User: The target is the polyhydroxyalkanoic acid system protein from Methylobacterium.

Target sequence: MPKRLTITVPHALGAAEVRRRIDLHMDWAFRRLEAEKIRVEAEDWLGNRRAFSGSGYGQTARVAIQVADDALEVEALVPWMASLFAPVIESVGRHYVGRLLSDEAA

Starting minibinder: SEEEKAARKLLDKIIKYYEREAKKDPEFKKYLEELKKYKNNSELISSVIFVPALIGGLFGGLYNPDEKPSSTVEYLEAFADFFDN

This is the structural model for those sequences.
Amino acid sequence: MPKRLTITVPHALGAAEVRRRIDLHMDWAFRRLEAEKIRVEAEDWLGNRRAFSGSGYGQTARVAIQVADDALEVEALVPWMASLFAPVIESVGRHYVGRLLSDEAA
Amino acid sequence: SEEEKAARKLLDKIIKYYEREAKKDPEFKKYLEELKKYKNNSELISSVIFVPALIGGLFGGLYNPDEKPSSTVEYLEAFADFFDN
């Protein structure tokens, strides 16, 4: 019953720069998730792909990031009930990815 | 609880947002009908808390410019401001 959501955001930074930005934010991201009572398990980078699982509030989601030279793809596998917020997830997720990829966020 | 109150306020704002979008896009009608059907369901309310927490944590506090909400209620309120227009 889980549903898959995908956000793809183009960029011109190159995969190495995007990975650098992701790695720079990782420690902060884990502390923020723990503060929101979400337990996270993160896999190592496999090529330009990295996967995470987050659990909390009786729910579990899995997120995978695929970094290309010209785009960042974020896939989320969410419980069906959470998928009722798919338009919100996509809109907000696109906003945050856009901020991560902006020169002003570097 | 205060967390539940904040989550219900956020849900109401999302429903209003879907109602506005449904005038332009029929796909939102499907989501809106399911949200209203499950409005009082505790699993749905838990999802209203879970989704912002997950997104905000994974990509930093960009949805909350304060960067230091001290509680789940503060996070949900900051997230709700995203839908004010």
């Amino acid at each position: 019953m889980p549903k898959r959501l995908t956000i793809t955001v183009p960029h011109a930074l190159g995969a190495a720069e995007v990975r650098r930005r992701i790695d720079l934010h990782m420690d902060w991201a884990f502390r923020r998730l723990e503060a929101e009572k979400i337990r996270v398990e993160a896999e190592d980078w496999l090529g330009n792909r990295r996967a995470f699982s987050g659990s909390g509030y009786g729910q579990t989601a899995r997120v995978a990031i695929q970094v290309a030279d010209d785009a960042l793809e974020v896939e989320a596998l969410v419980p069906w009930m959470a998928s009722l917020f798919a338009p919100v997830i996509e809109s907000v997720g696109r906003h945050y990815v856009g901020r991560l990829l902006s020169d002003e966020a570097a | 609880s205060e967390e539940e109150k904040a989550a219900r306020k956020l849900l109401d704002k999302i429903i209003k947002y879907y109602e506005r979008e449904a005038k332009k896009d029929p796909e939102f009608k499907k989501y809106l009908e399911e949200l209203k059907k499950y409005k009082n369901n505790s699993e749905l309310i838990s999802s209203v808390i879970f989704v912002p927490a997950l997104i905000g944590g994974l990509f930093g506090g960009l949805y909350n410019p304060d960067e230091k909400p001290s509680s789940t209620v503060e996070y949900l309120e900051a997230f709700a401001d995203f839908f004010d227009n």

All structures and binding outcomes here are computed rather than measured.

In the first round, would Y63F make the binder a stronger or a weaker candidate?

Reply: Neither; it is predicted to be equivalent. The binder's loop residue Tyr63 has no steady contact, while phenylalanine, lacking the hydroxyl, rests against the target's Tyr96 and Arg99. That brings no evident benefit, so the starting design remains the reference, the best so far.

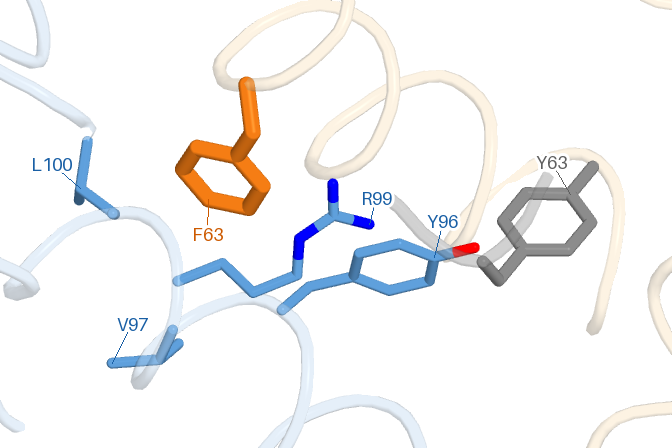
Y63F near the target's Tyr96, Val97, Arg99 and Leu100, with the old binder overlaid on the new pose (old side chain gray, new orange, target blue). Dashes in these pictures mark polar contacts in a single prediction; some don't hold up in repeat predictions, and the text doesn't count them.

User: Are E3K and F28H together likely to gain or lose affinity?

Reply: Likely neither; predicted affinity holds. In the binder's first helix, Glu3 grazes the target's Lys37, whereas Lys3 hydrogen-bonds to the target's Tyr57. In the second helix, the more polar His28 gives up most of Phe28's packing on the target's Pro87. Gain and loss may cancel, and neither replacement is kept.

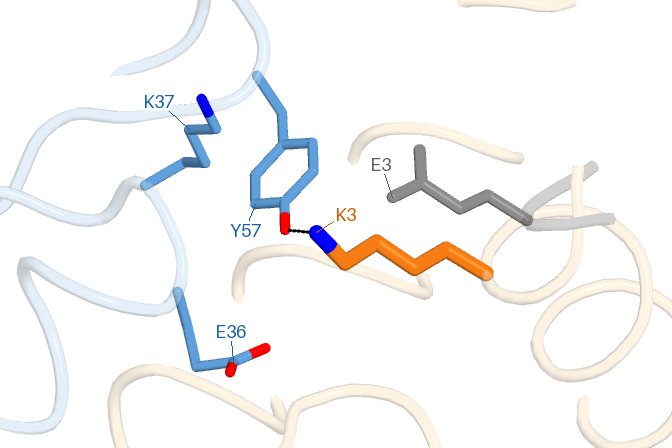
E3K with the target's Glu36, Lys37 and Tyr57.

User: Explain whether N41V gains or loses affinity against the reference.

Reply: It loses predicted affinity and is dropped. The binder's loop residue Asn41 only brushes the target's Met81, and valine has no steady contact. Binder Ser47 also loses its hydrogen bond to target Gln59. Perhaps branched valine suits the loop's shape poorly, but the local contacts don't explain the loss.

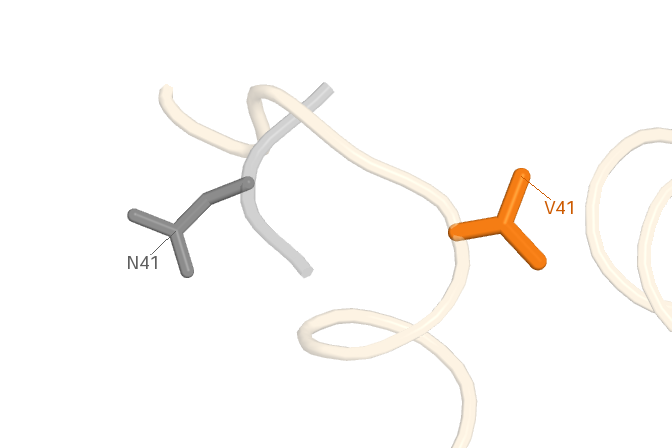
N41V, old binder overlaid on the new pose, with no target residue close enough to draw.

User: Real talk, is L44V bad news for binding?

Reply: No, the prediction is neutral. In the binder's third helix, Leu44 and Val44 both lie against the target's Met81 and Phe85. A shorter hydrophobic side chain apparently serves this patch about as well. The reference keeps leucine.

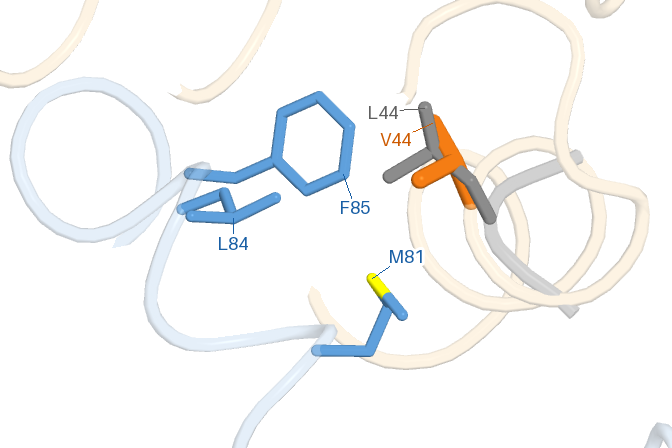
L44V with the target's Met81, Leu84 and Phe85.

User: L44K: keep or toss?

Reply: Toss; predicted binding worsens sharply. Lysine loses the hold that binder Leu44 has on the target's Met81 and Phe85, and binder Ser47's hydrogen bond to target Gln59 goes too. Since valine is tolerated, the likely problem is placing a charge against a greasy surface.

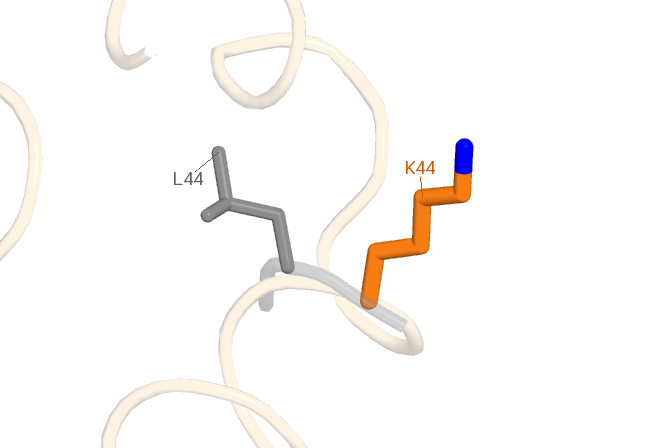
L44K, old binder overlaid on the new pose, with no target residue within drawing range.

User: Would A53I with Y63F be stronger or weaker?

Reply: About equal in the predictions, so neither is adopted. In the binder's third helix, Ala53 touches the target's Glu36 and Ile38, and the larger isoleucine also reaches its Tyr57. Binder Phe63 meets target Tyr96, where tyrosine has no steady partner. The extra packing yields no clear advantage in this pairing.

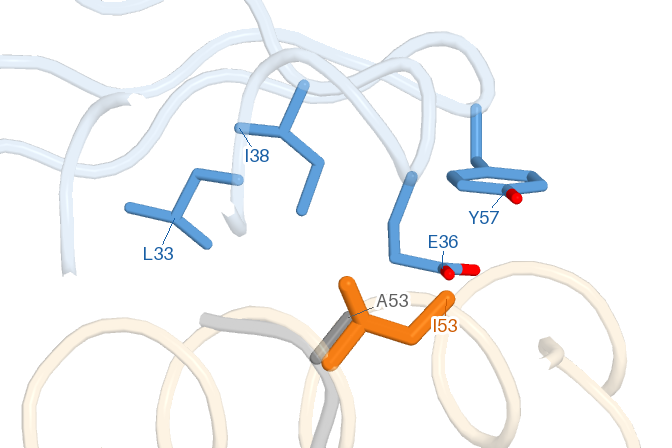
A53I with the target's Leu33, Glu36, Ile38 and Tyr57.

User: Assess whether F82R is likely to gain or lose affinity.

Reply: Likely to gain, by the predictions, and it becomes the reference. In the binder's fourth helix, Phe82 packs against the target's Val92 and His95. Arginine still lies along His95 and hydrogen-bonds to both it and the target's Ser91. This partly polar stretch seems to suit a long side chain tipped with hydrogen-bond donors better than a plain ring.

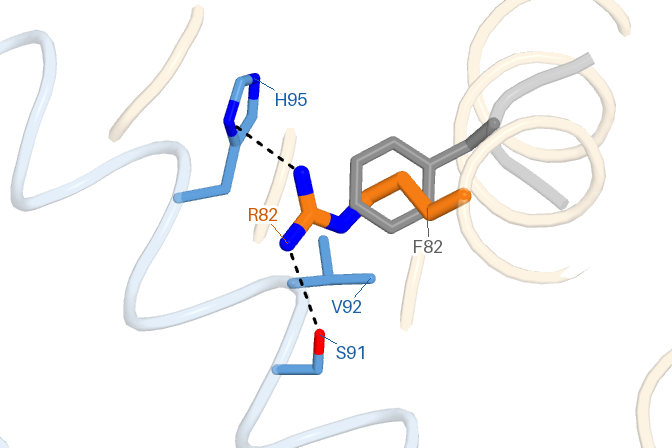
F82R with the target's Ser91, Val92 and His95.

User: Do E3Q and F50L gain or lose affinity against that reference?

Reply: Neither; modelled affinity is conserved, and both are left behind. Binder residue 3 only skims the target, as glutamate or glutamine. In the third helix, Phe50 covers the target's Ile38, Gly54 through Tyr57, and Gln59 through Ala61, while leucine retains only Ile38, Gln59 and Thr60. New hydrogen bonds from binder Ser46 to target Tyr57's backbone, and from binder Ser47's backbone to target Gln59, may compensate.

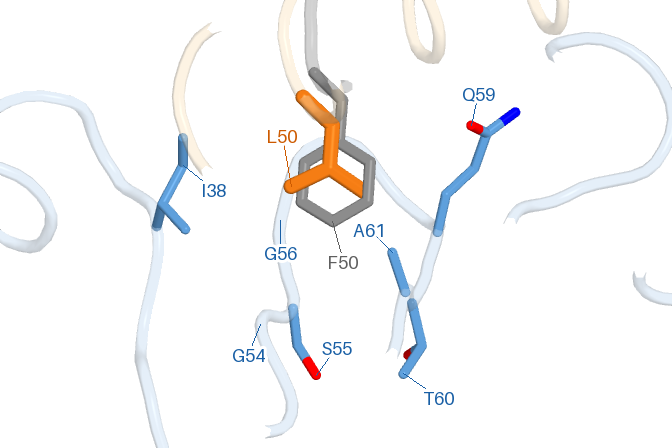
F50L with the target's Ile38, Gly54, Ser55, Gly56, Gln59, Thr60 and Ala61.

User: Is S47Y bad news for binding?

Reply: Yes, predicted binding suffers, so serine stays. In the binder's third helix, Ser47 hydrogen-bonds to the target's Gln59 and nestles against its Ala82 and Phe85. Tyrosine keeps the bond and reaches the target's Pro79 and Met81, but leaves Phe85, and binder Glu43 loses its backbone bond to Gln59. The ring probably displaces its neighbors.

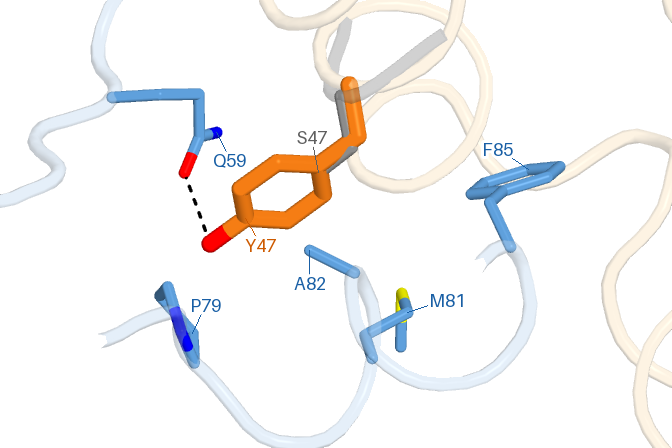
S47Y with the target's Gln59, Pro79, Met81, Ala82 and Phe85.

User: N64A: keep or toss, binding-wise?

Reply: Either; computed binding is unaffected. Neither asparagine nor alanine at this binder loop position touches the target steadily, so the amide seems dispensable. The reference is unchanged.

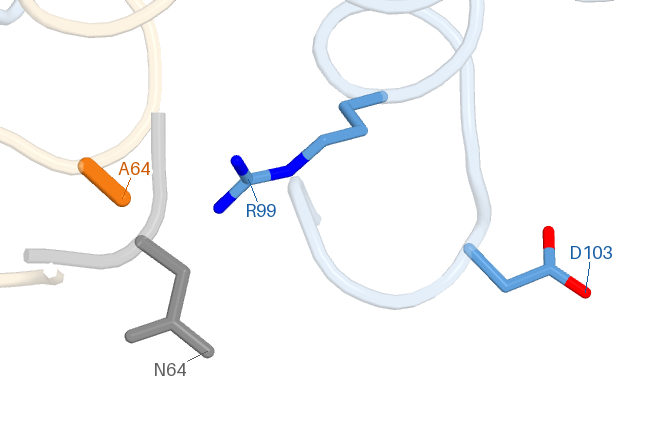
N64A near the target's Arg99 and Asp103.

User: Would S46K with A53I be a stronger or a weaker candidate?

Reply: Much weaker, the predictions say, and both are discarded. In the binder's third helix, Ser46 grazes the target's Tyr57 and Gln59, and lysine only Tyr57. Ile53 packs on the target's Glu36 and Ile38, firmer contact than alanine makes in this reference, but binder Glu43 lets go of target Gln59 and Met81. Ile53 is tolerated in an earlier pairing, so suspicion falls on Lys46, though it isn't tested alone.

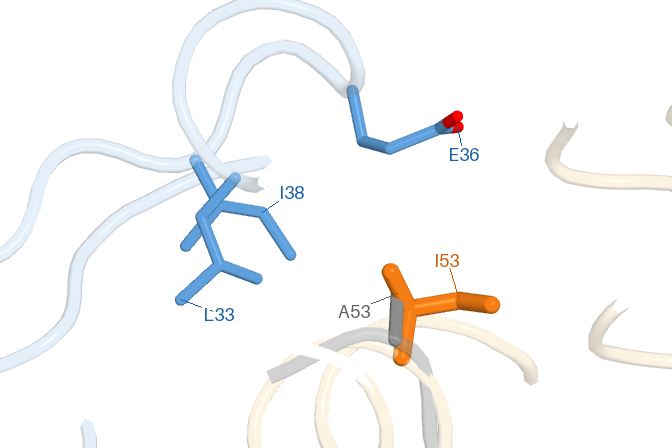
A53I with the target's Leu33, Glu36 and Ile38.

User: Are Y18Q and L44Y likely to gain or lose affinity?

Reply: Likely to lose a great deal of predicted affinity, so the pair is rejected. In the reference, Tyr18 of the binder's first helix hydrogen-bonds to the backbone of target Leu84 and leans on target Pro87, while binder Leu44 meets target Met81 and Phe85. The variant has no reliably modelled placement, so its contacts are unknown. Lost ring packing at 18 or crowding at 44 could be responsible.

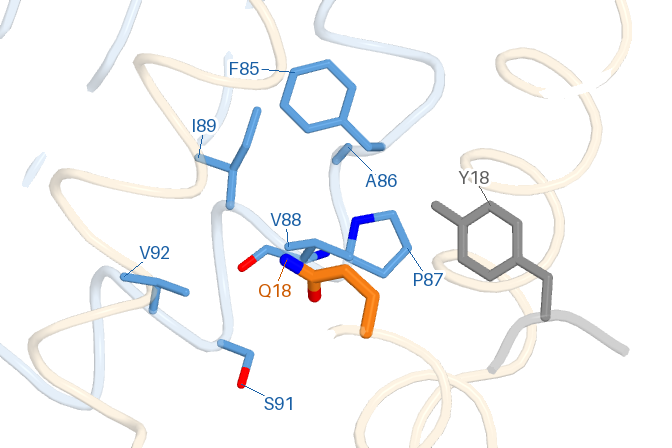
Y18Q overlaid on the earlier design's pose, near the target's Phe85 through Ile89, Ser91 and Val92.

User: Explain whether Y38W gains or loses affinity.

Reply: Neither; expected affinity is conserved. In the binder's second helix, tyrosine and tryptophan both pack against the target's Trp80, Met81 and Leu84. The larger ring fits without finding a new partner, and Tyr38 stays.

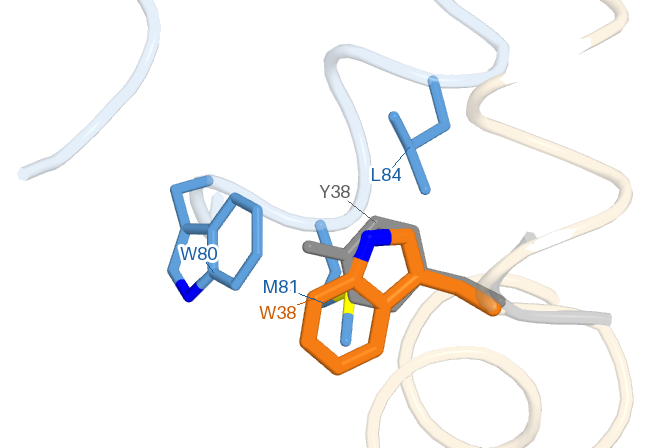
Y38W with the target's Trp80, Met81 and Leu84.

User: Real talk, are V51I and Y63F bad news?

Reply: No, they are predicted to be neutral and aren't carried forward. In the binder's third helix, Val51 touches the target's Val78 and Ile89, and the longer isoleucine adds its Phe85. Binder Tyr63 here packs on target Arg99 and bonds to its backbone; phenylalanine cannot make that bond and shifts to target Leu100. The trade looks even.

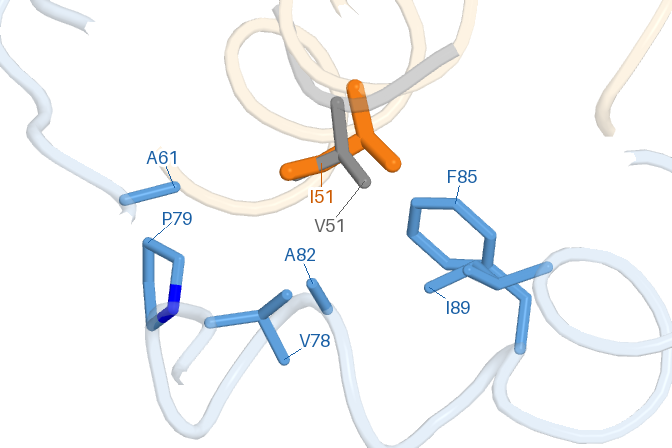
V51I with the target's Ala61, Val78, Pro79, Ala82, Phe85 and Ile89.

User: Y38F: keep or toss?

Reply: Either; predicted binding holds, and the reference stands. Binder Phe38 keeps tyrosine's contacts with the target's Trp80, Met81 and Leu84. With tryptophan also tolerated, aromatic packing seems to matter here more than the hydroxyl.

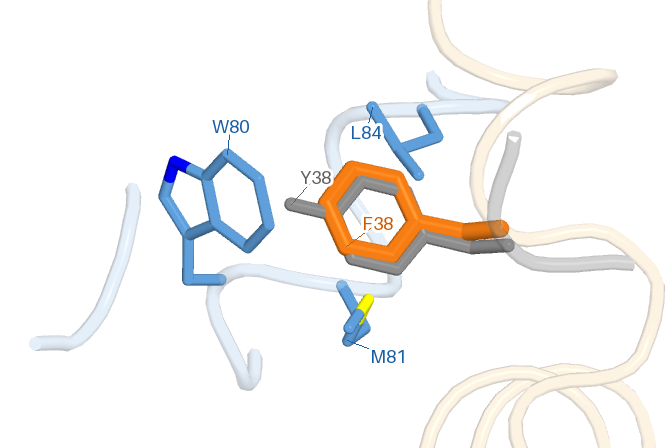
Y38F with the target's Trp80, Met81 and Leu84.

User: Would L35M with L54A be stronger or weaker?

Reply: Weaker, as modelled, so both are dropped. In the binder's second helix, Leu35 touches the target's Leu84, and methionine adds its Phe85. In the third, Leu54 rests on the target's Gly54, while alanine scarcely reaches the target's Leu33 and Ile38. Shrinking that side chain may leave a gap, but the two effects aren't separated.

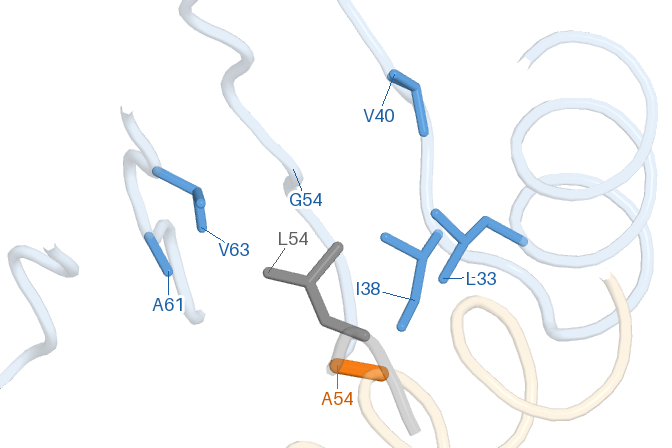
L54A with the target's Leu33, Ile38, Val40, Gly54, Ala61 and Val63.

User: Assess whether Y18M is likely to gain or lose affinity.

Reply: Likely neither; predicted affinity is steady, and tyrosine remains. Methionine trades binder Tyr18's backbone bond to target Leu84 and contact with target Pro87 for packing on target Phe85. That bond thus seems dispensable, at least when a hydrophobic side chain takes over.

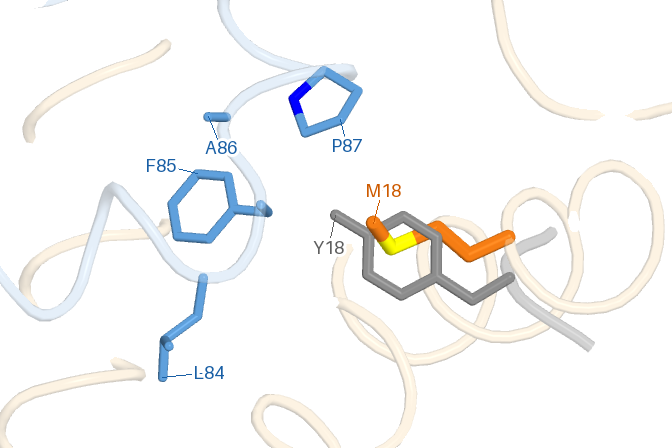
Y18M with the target's Leu84, Phe85, Ala86 and Pro87.

User: Do L35F and I49F gain or lose affinity?

Reply: They lose heavily in the predictions and are discarded. Binder Phe35 adds target Phe85 to leucine's contact with target Leu84, and third-helix Phe49 meets target Tyr57 just as isoleucine does. However, the binder's Ile14, Tyr38 and Phe50 lose the target's Phe85, Trp80 and Tyr57, respectively. Either new ring might be pushing established contacts apart.

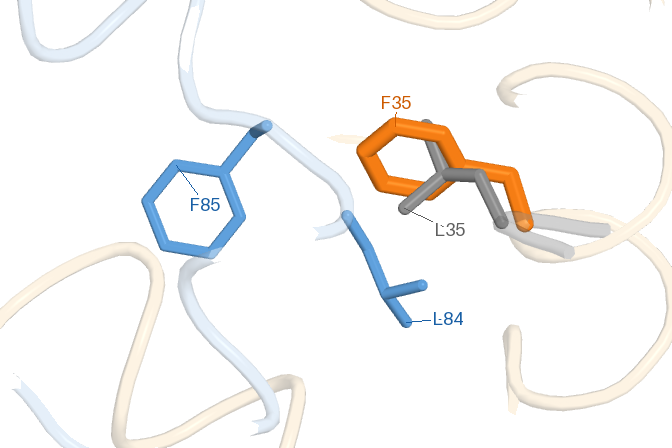
L35F with the target's Leu84 and Phe85.

User: Is A53I with N64A bad news for binding?

Reply: No, good news: predicted binding rises, making this the reference. Binder Ala53 hardly touches the target's Leu33 and Ile38, whereas isoleucine packs against its Glu36, Ile38 and Tyr57. Nearby, binder Val51, Leu54 and Ile55 pick up target Phe85, Ile38 and Val92. Position 64 still has no steady contact. Since N64A alone is neutral, better filling by Ile53 is the likelier cause, though its other pairings show no gain and it may need Ala64.

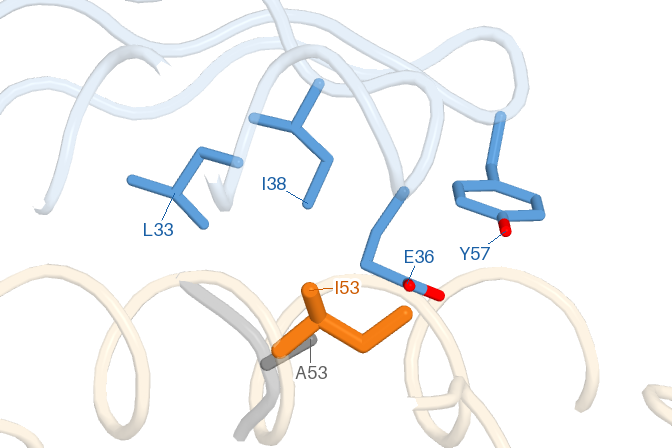
A53I with the target's Leu33, Glu36, Ile38 and Tyr57.

User: Which design is best overall?

Reply: The one carrying F82R, A53I and N64A. It is predicted to bind far better than the start, with a confidently modelled interface.

Final sequence: SEEEKAARKLLDKIIKYYEREAKKDPEFKKYLEELKKYKNNSELISSVIFVPILIGGLFGGLYAPDEKPSSTVEYLEAFADRFDN

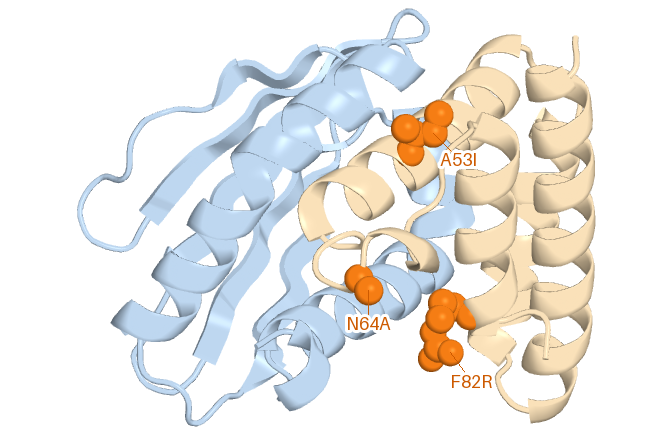
The final complex, target pale blue and binder pale orange, with side chains that differ from the start as orange spheres.

User: What does this target want from a binder?

Reply: The predictions favor hydrophobic coverage of the target's helical stretch from Trp80 to Val92, supplied by the binder's Ile14, Tyr18, Leu35, Tyr38, Leu44, Val48, Val51 and Phe79. Position 44 suits leucine or valine, 38 accepts any of the aromatics tried, and 18 takes tyrosine or methionine.

The binder's third helix also covers the target's strands and their surroundings through Phe50, Ile53, Leu54, Leu58 and Phe59, where substantial nonpolar side chains appear suitable. Polar groups are favored where they find partners: small Ser47 at the target's Gln59, and long Arg82 at its His95.

The predictions argue against lysine at binder position 44, tyrosine at 47 and valine at 41. They also disfavor S46K with A53I, Y18Q with L44Y, L35M with L54A, and L35F with I49F, without settling individual blame. Added bulk looks useful only where it fills space and leaves neighboring side chains seated on the target.